A tryptophan on a loop of the target, a family 2 glycosyl transferase, lies against side chains from CDR1, CDR2 and CDR3 of the starting nanobody.

Target sequence: MVSCTVCMIAKNEGPYLLEWVAYYRSLGFTKIVVYENNSTDRSAGILRKLASRKYIQHRTWKLGKYESPQITAYEDMVSRAETDWLLFVDCDEFLVMNKGSLFSMLEHIHPETDISAIGINWRVFGSSSNLVSDGRPVIERFVRASEPNFEANKHLKSFLRVGSIGAAIDMHLSDVTGRVVYADGSPLELESRGRASEIKFDVAQMNHYFGKTPEEYANKMLRGQGGAGENNHLKYWYNQELFQYHDRNEIEDLGALAHLDSVRSFIRENA

Starting nanobody: EVQLVESGGGLVQAGGSLRLSCVASGILFNADAMAWYRQPPGNERDWVATIVLEVTVYADSVKGRFTVSRDNAKNTLYLQMNSLEPEDTATYYCWDDKLYIWGQGTLVTVSS

This is the structural model for those sequences.
């Protein structure tokens, strides 16, 4: 059976971690690995509990001077990978299979050994007119998305064949030695690194819940992040224009709700 | 080793223009999350502009005068600076928020 690891690095994602783990467990990933980068909220405690229950592998990720936490954690994951395939996703990114299962996609593509990556287009989700969080899962609260042809949907999150990953690790598409394909196995042409020239959702999509509600977006900006001085990036990277760009509510998209019951049960059992 | 190299700085009279370049070496480049900063003589490094995906945001002091653009085929981020003022005198740095790296900077001097 074709094996796959999903990997994420988290900082201050406490409200979202149980849902994210539950969701990716329900998809059937062989391993779930979560790196944790100096959180100040409940993230580390939640992840330790989930690791003790064998739901995930948890790695505390320490920063070197002038090191990207995301890139360096993903380089570490590649050096340790023991599954056939590897997927890097953010905590606000949820894989939806529109046709078949994760396993059926991988079984179809895996035998073609010169295929090194499967590119999954983003689908950007807006706030669905929610102003504040009410504690329900992200996949339940946000059910409206961009038009299919929205420019940001050209961005990819990619399954990488472990033996074919090159030196340049990237959160969208790392260098690979062989071909890059869409989830249907057809050739994928890049417009630039991590961006496909065409958008395809017929087999799979990567739901991207960037902004969520205005309340959650504001809280994200207040929590700070690393970079050129701890809070300098936050002050200058926070902006209402970026929220508005991602607040796409044109089309109802309910595909992620196939996992809602599993997510709710898991949260209840592990809260 | 991954490096960002700024160029295009120099001496210019007030009211003039310069275009700065930031070229990435050692990897394929995309400008999905990058920024320009500047450090005036004797002062702290100040934010100038940010590009995230299709969105650019500028410091109030440069809005309308400076424009960020990119050319991913050339692994290059640009800062077009128009209507330069003496207060724009600084060493200009690019920053890649994915890789957490700074360039080494390029000096811009605006004479009155």
């Amino acid at each position: 059976m074709v094996s796959c690891t999903v990997c994420m690095i988290a900082k201050n994602e406490g409200p979202y971690l149980l849902e994210w783990v539950a969701y990716y467990r329900s998809l059937g990933f062989t391993k779930i690995v979560v790196y944790e980068n100096n959180s100040t909220d409940r993230s580390a405690g939640i992840l330790r509990k989930l690791a003790s229950r064998k739901y995930i592998q948890h790695r505390t990720w320490k920063l070197g001077k002038y090191e990207s936490p995301q890139i360096t954690a993903y380089e570490d994951m590649v050096s340790r990978a023991e599954t056939d395939w590897l997927l890097f996703v953010d905590c606000d990114e949820f894989l939806v299979m529109n046709k078949g299962s994760l396993f059926s996609m991988l079984e179809h593509i895996h035998p073609e050994t010169d295929i090194s990556a499967i590119g999954i287009n983003w689908r950007v989700f807006g706030s669905s007119s929610n102003l504040v969080s009410d504690g329900r899962p992200v996949i339940e609260r946000f059910v409206r998305a961009s038009e299919p042809n929205f420019e940001a949907n050209k961005h990819l999150k990619s399954f990488l064949r472990v033996g074919s990953i090159g030196a340049a690790i990237d959160m969208h598409l790392s260098d690979v030695t062989g071909r890059v394909v869409y989830a249907d196995g057809s050739p994928l042409e890049l417009e630039s690194r991590g961006r496909a020239s065409e958008i395809k959702f017929d087999v799979a999509q990567m739901n991207h819940y960037f902004g969520k509600t205005p309340e959650e977006y504001a809280n994200k900006m207040l929590r700070g992040q690393g970079g050129a001085g701890e809070n300098n990036h936050l002050k200058y990277w926070y902006n209402q224009e970026l929220f508005q760009y991602h607040d796409r509510n044109e089309i109802e998209d309910l595909g992620a709700l196939a996992h809602l019951d599993s997510v709710r049960s898991f949260i209840r059992e592990n809260a | 080793e991954v490096q960002l190299v700024e160029s295009g700085g120099g001496l210019v009279q007030a009211g003039g223009s310069l275009r700065l370049s930031c070229v990435a070496s050692g990897i394929l480049f995309n400008a999905d999350a990058m920024a320009w900063y500047r450090q005036p003589p004797g002062n702290e490094r100040d934010w100038v502009a940010t590009i995230v995906l299709e969105v650019t945001v500028y410091a109030d002091s440069v809005k309308g005068r400076f424009t960020v653009s990119r050319d991913n085929a050339k692994n290059t981020l640009y800062l077009q600076m128009n209507s330069l003022e003496p207060e724009d005198t600084a060493t200009y740095y690019c920053w890649d928020d994915k890789l957490y790296i700074w360039g080494q900077g390029t000096l811009v001097t605006v004479s009155s």

All structures and outcomes here are computed predictions, and none has been confirmed by experiment. Numbering is sequential along each chain, not by an antibody scheme. Mutated residues belong to the nanobody and their contact partners to the target. Each variant is built on and compared with the best design so far, the parent sequence.

## Positions 51 and 53

Problem: In CDR2, Ile51 grazes Trp237, while Leu53 rests against Trp122 and His155. What do Ile51→Leu and Leu53→Lys do?

Solution: Predicted affinity falls, and no reliable pose emerges. A charge may be unwelcome beside those rings, though either mutation could be responsible.

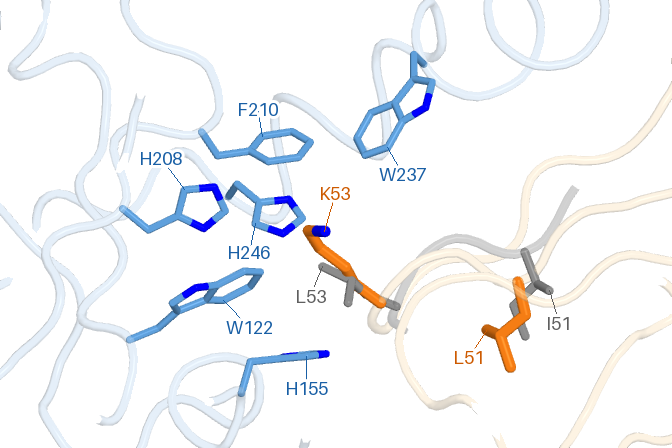
Leu53→Lys and Ile51→Leu near Trp122, His155 and Trp237, with old side chains gray, new ones orange and target residues blue. The close-ups each come from a single predicted structure, whose polar contacts are dashed; the text goes by what most predictions agree on, which may be fewer bonds.

## Positions 97 and 100

Problem: In CDR3, Asp97 touches Trp237, and Tyr100 lies along Glu67, Ser68, Pro69 and Gly227. How do Asp97→Asn and Tyr100→Leu fare?

Solution: Predicted affinity falls sharply, and the nanobody cannot be placed with confidence. Losing the charge, the broad ring or both may be the cause.

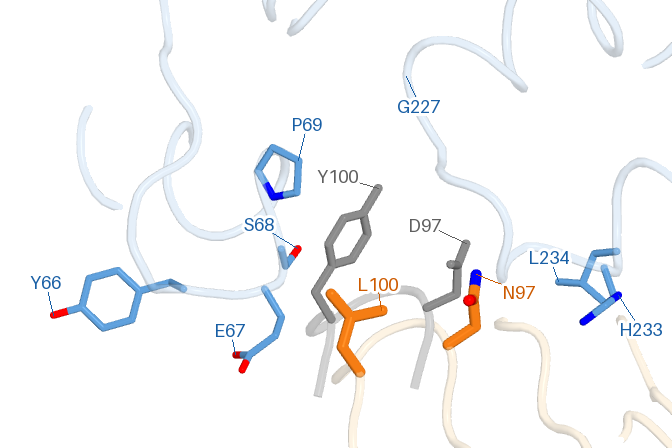
Tyr100→Leu and Asp97→Asn with target Glu67, Ser68, Pro69 and His233.

## Positions 52 and 99

Problem: Val52 in CDR2 meets Trp237 and Leu242; Leu99 in CDR3 brushes Ser68 and Ile71. What follows from Val52→Phe and Leu99→Tyr?

Solution: Predicted affinity rises, and this becomes the parent sequence. In a shifted pose, Phe52 adds Phe210 to its partners and Tyr99 settles against Ile71. Nanobody Leu28 and Asn30 lose hydrogen bonds to Arg193, while Asn30 gains one to Asp170. Fuller hydrophobic packing by either ring probably helps.

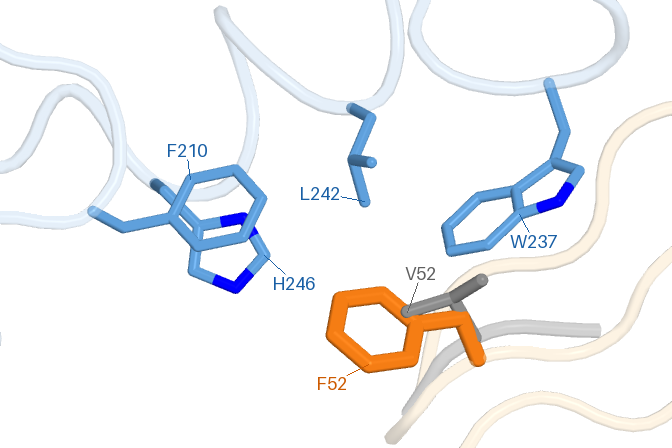
Val52→Phe among target Phe210, Trp237, Leu242 and His246.

## Positions 30, 50 and 54

Problem: Asn30 in CDR1 hydrogen-bonds to Asp170. In CDR2, Thr50 touches Trp237, and Glu54 forms a salt bridge with Arg195 and hydrogen bonds with His155 and Tyr245. What about Asn30→His, Thr50→Trp and Glu54→Pro?

Solution: Predicted affinity drops steeply, leaving no dependable pose. Proline cannot reproduce glutamate's polar bonds, and tryptophan may crowd Trp237, but the effects cannot be separated.

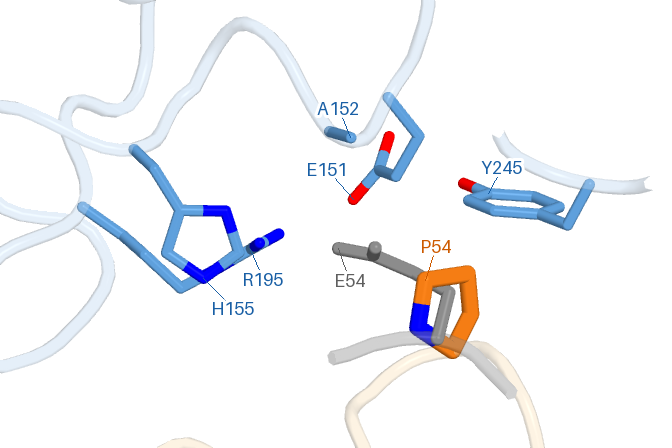
Glu54→Pro beside target His155, Arg195 and Tyr245.

## Positions 32, 50 and 100

Problem: Asp32 in CDR1 hydrogen-bonds to His172, Thr50 meets Trp237, and Tyr100 covers Glu67 through Pro69. Do Asp32→Glu, Thr50→Met and Tyr100→Phe help?

Solution: Predicted affinity falls. The nanobody docks differently, with Glu32 at Gln240, Met50 against Ala218, Met221 and Leu222, and Phe100 lacking a stable partner. The rearrangement obscures which mutation matters.

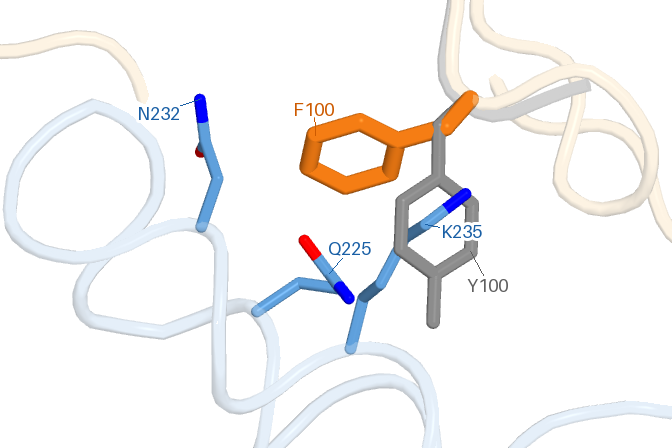
Tyr100→Phe, the old binder overlaid on the new pose, with target Gln225, Asn232 and Lys235.

## Position 55

Problem: Val55 in CDR2 sits against the helical residues Leu242 and Tyr245. What does Val55→Ala do?

Solution: The fall in predicted affinity is large. Alanine keeps Leu242 but loses Tyr245, and nanobody Asn30 loses its bond to Asp170. Valine's methyl groups probably supply packing that steadies the wider interface.

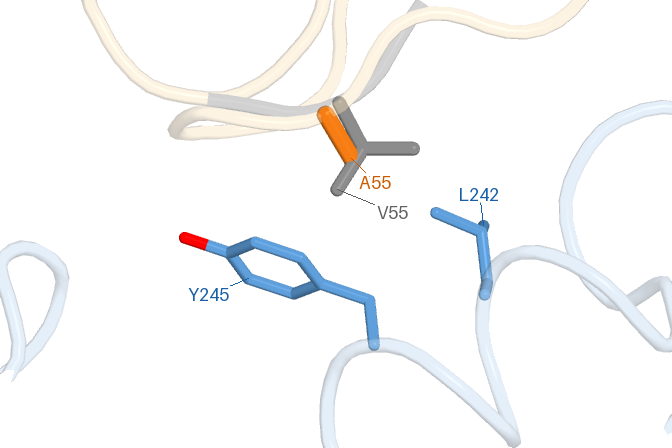
Val55→Ala beside target Leu242 and Tyr245.

## Position 98

Problem: Lys98 in CDR3 forms a salt bridge with Asp170, touches Ile71 and Met171, and bonds through its backbone to Ser68. What happens with Lys98→Ala?

Solution: Predicted affinity is essentially unchanged, and the parent sequence keeps lysine. Alanine retains the Ser68 and Met171 contacts, while nanobody Tyr99 gains hydrogen bonds to Asp170 and the Ile169 backbone, perhaps offsetting the lost bridge.

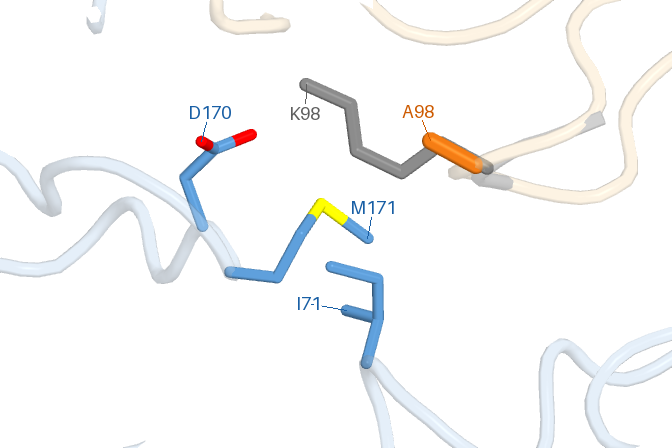
Lys98→Ala with target Ile71, Asp170 and Met171.

## Positions 28, 52 and 97

Problem: Leu28 in CDR1 contacts Ala168, Ser174 and Arg193; Phe52 contacts Phe210, Trp237 and Leu242; Asp97 skims His233 and Trp237. How do Leu28→Val, Phe52→Val and Asp97→Gly fare?

Solution: Together they lower predicted affinity. Val28 keeps only Arg193, Val52 only Leu242, and Gly97 has no lasting contact. The smaller residues probably leave gaps.

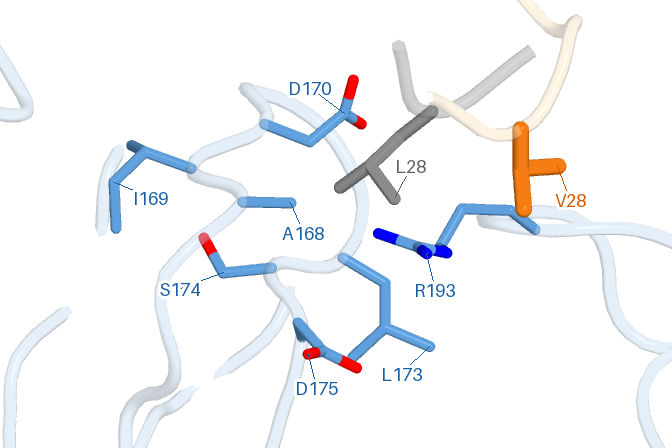
Leu28→Val near target Ala168, Ser174 and Arg193.

## Positions 56 and 100

Problem: Thr56 in CDR2 just reaches Glu241, and Tyr100 lies along Glu67 through Pro69. What comes of Thr56→Gly and Tyr100→His?

Solution: Predicted affinity declines. The pose changes, leaving Gly56 without a steady partner and His100 brushing Trp237. Tyrosine may help position the nanobody, although glycine's flexibility could also contribute.

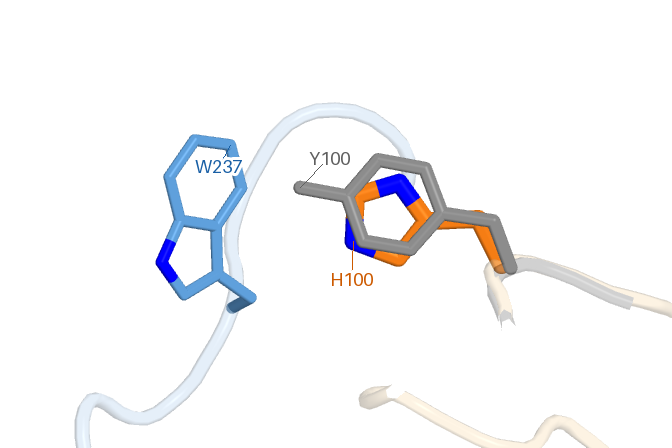
Tyr100→His, the old binder overlaid on the new pose, with target Trp237.

## Position 28

Problem: Leu28 leans on Ala168, Ser174 and Arg193. What is the effect of Leu28→His?

Solution: Predicted affinity falls. Histidine keeps Arg193 and hydrogen-bonds to Asp175 but gives up Ala168 and Ser174. The new bond apparently does not repay the lost packing.

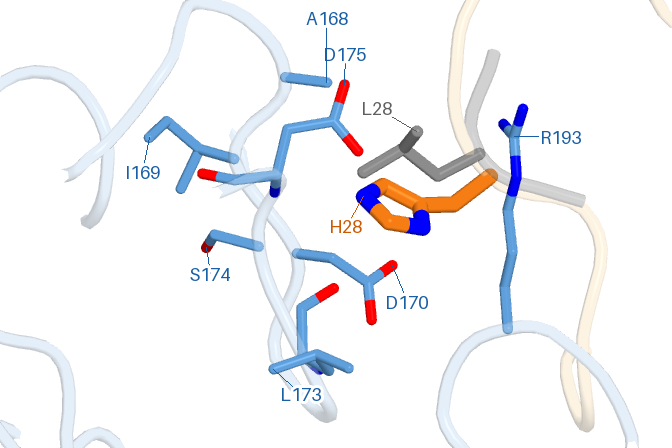
Leu28→His near target Ala168, Ser174, Asp175 and Arg193.

## Position 53

Problem: Leu53 rests against Trp122 and His155. How does Leu53→Tyr fare?

Solution: Predicted affinity rises, and the mutation joins the parent sequence. Tyrosine keeps both partners and adds packing and a hydrogen bond with His172, which loses its bond to nanobody Asp32. A ring with a polar tip seems to suit these aromatic, partly polar neighbours.

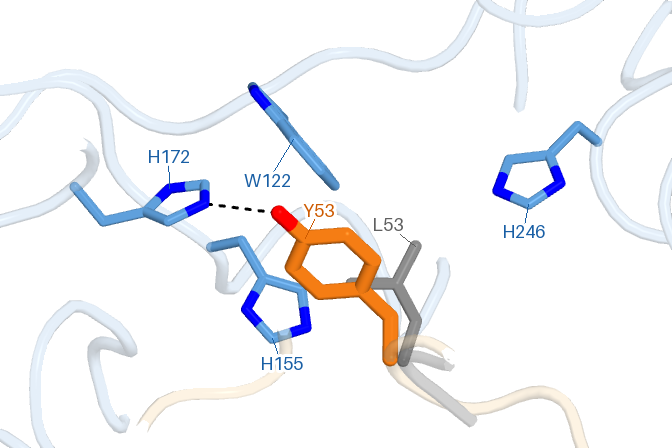
Leu53→Tyr among target Trp122, His155 and His172.

## Positions 31, 55 and 97

Problem: Ala31 in CDR1 grazes His155, Val55 meets Leu242 and Tyr245, and Asp97 brushes His233. What about Ala31→Asp, Val55→Ile and Asp97→Glu?

Solution: Predicted affinity plunges. Each side chain grows, so crowding is possible, but without a trustworthy pose the contacts offer no explanation.

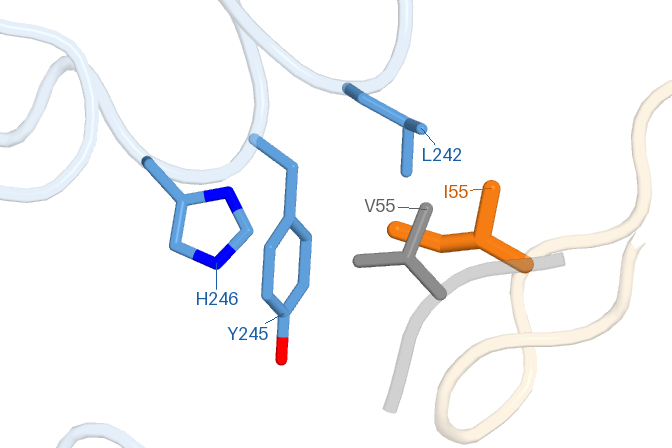
Val55→Ile beside target Leu242, Tyr245 and His246.

## Positions 31, 56 and 99

Problem: Ala31 skims His155, Thr56 has no stable partner, and Tyr99 lies against Ile71. What do Ala31→Pro, Thr56→Pro and Tyr99→Arg do?

Solution: Predicted affinity rises, and all three are carried forward. Pro31 only brushes His172 and Arg193, Arg99 grazes Ser68, and Pro56 stays free. Elsewhere, nanobody Phe52 gains Tyr238 and Glu54 bonds to the Ala152 backbone. The mutated residues' contacts do not explain the gain; the prolines may stiffen their loops.

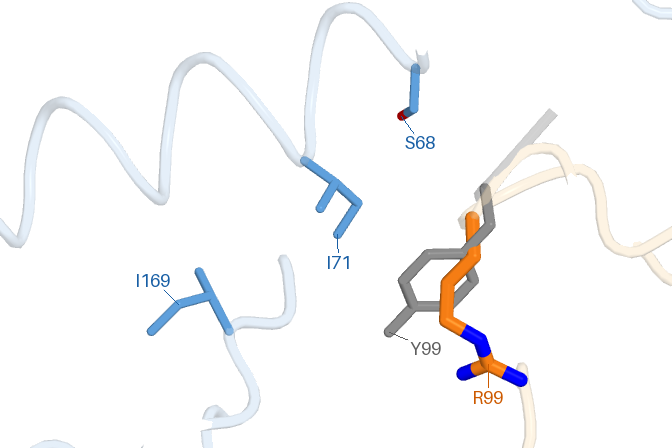
Tyr99→Arg near target Ser68, Ile71 and Ile169.

## Positions 52 and 55

Problem: Phe52 now nestles among Phe210, Trp237, Tyr238, Leu242 and His246, with Val55 against Leu242 and Tyr245. What follows from Phe52→Gly and Val55→Thr?

Solution: Predicted affinity falls steeply. The pose shifts, Gly52 scarcely reaches Trp237, and Thr55 holds no steady contact. Removing the ring and adding a hydroxyl likely dismantles the hydrophobic patch.

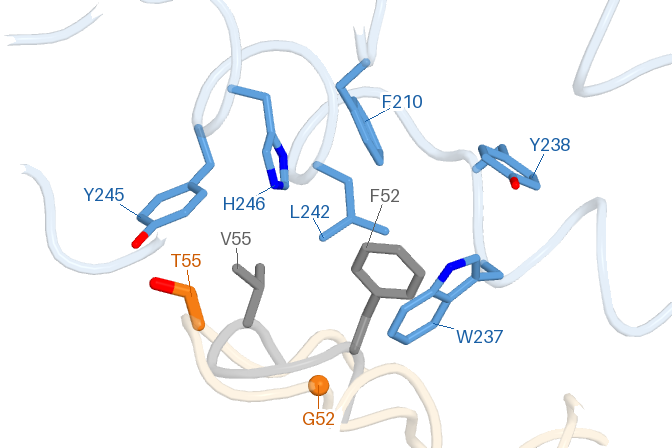
Phe52→Gly and Val55→Thr with target Phe210, Trp237, Leu242 and Tyr245.

## Position 55 again

Problem: Val55 still touches Leu242 and Tyr245. What does Val55→Trp do?

Solution: A sharp fall in predicted affinity follows. Tryptophan keeps both partners and adds Glu241, but nanobody Phe52 loses Tyr238 and His246, and framework Trp47 loses Trp237. The bulk probably pries neighbouring contacts apart.

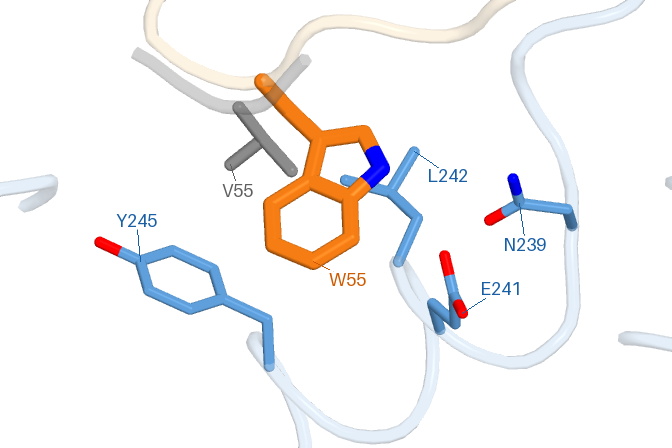
Val55→Trp beside target Glu241, Leu242 and Tyr245.

## Positions 27, 53 and 97

Problem: Ile27 in CDR1 touches Ala168, Tyr53 bonds to His172, and Asp97 now has a hydrogen bond to His233 and a salt bridge with Lys235. How do Ile27→Arg, Tyr53→Trp and Asp97→Gln fare?

Solution: Predicted affinity falls far, and the pose is uncertain. Losing tyrosine's hydroxyl, aspartate's charge or isoleucine's packing could each contribute.

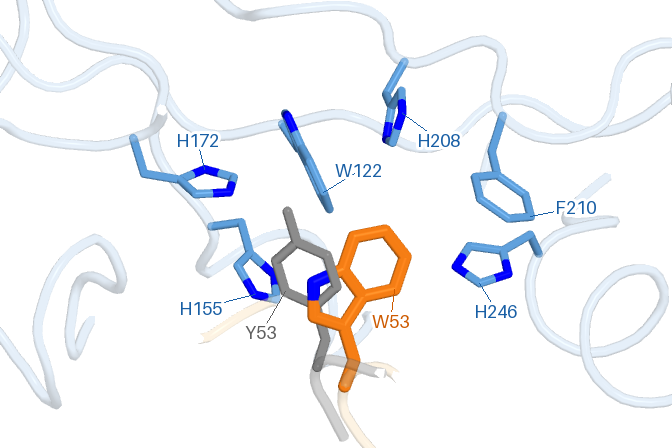
Tyr53→Trp among target Trp122, His155 and His172.

## Positions 53 and 100

Problem: Tyr53 contacts Trp122, His155 and His172; Tyr100 spans Glu67 through Pro69, plus Glu230, Asn231 and His233. What comes of Tyr53→His and Tyr100→Thr?

Solution: Predicted affinity drops heavily. His53 trades His172 for a hydrogen bond to His246, while Thr100 touches only Ser68 and bonds to the Tyr66 backbone. The new bonds seem unable to replace the tyrosines' reach.

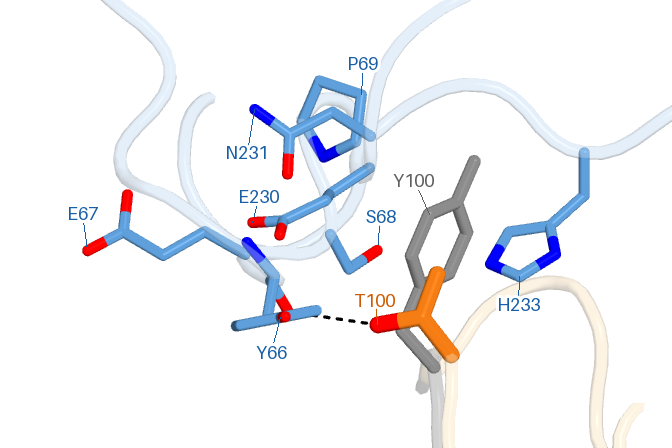
Tyr100→Thr with target Tyr66, Ser68, Pro69 and His233.

## What the target wants

The best design carries Ala31→Pro, Val52→Phe, Leu53→Tyr, Thr56→Pro and Leu99→Arg, and its predicted affinity is far above the starting nanobody's.

Final sequence: EVQLVESGGGLVQAGGSLRLSCVASGILFNPDAMAWYRQPPGNERDWVATIFYEVPVYADSVKGRFTVSRDNAKNTLYLQMNSLEPEDTATYYCWDDKRYIWGQGTLVTVSS

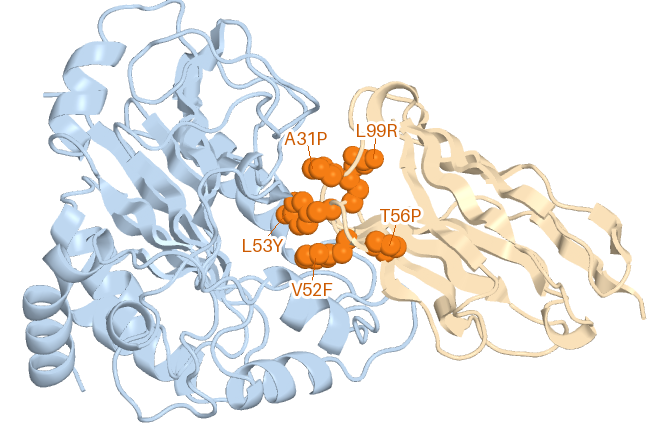
The final complex, target pale blue and nanobody pale orange, with mutated side chains as orange spheres.

The predictions favor an interface built around CDR2: phenylalanine at 52 beside target Phe210 and Trp237, tyrosine at 53 reaching target His172, and compact valine at 55 against target Leu242 and Tyr245. Leucine suits nanobody position 28. Single mutations support the choices at 28, 53 and 55; the case for nanobody Phe52, Glu54, Asp97, Tyr100, Arg99 and the prolines rests on combined changes. The side chain of nanobody Lys98 appears dispensable.

The predictions argue against much smaller or larger residues at 55, against shrinking the aromatic residues at 52 and 100, and against trading broad packing for an isolated hydrogen bond.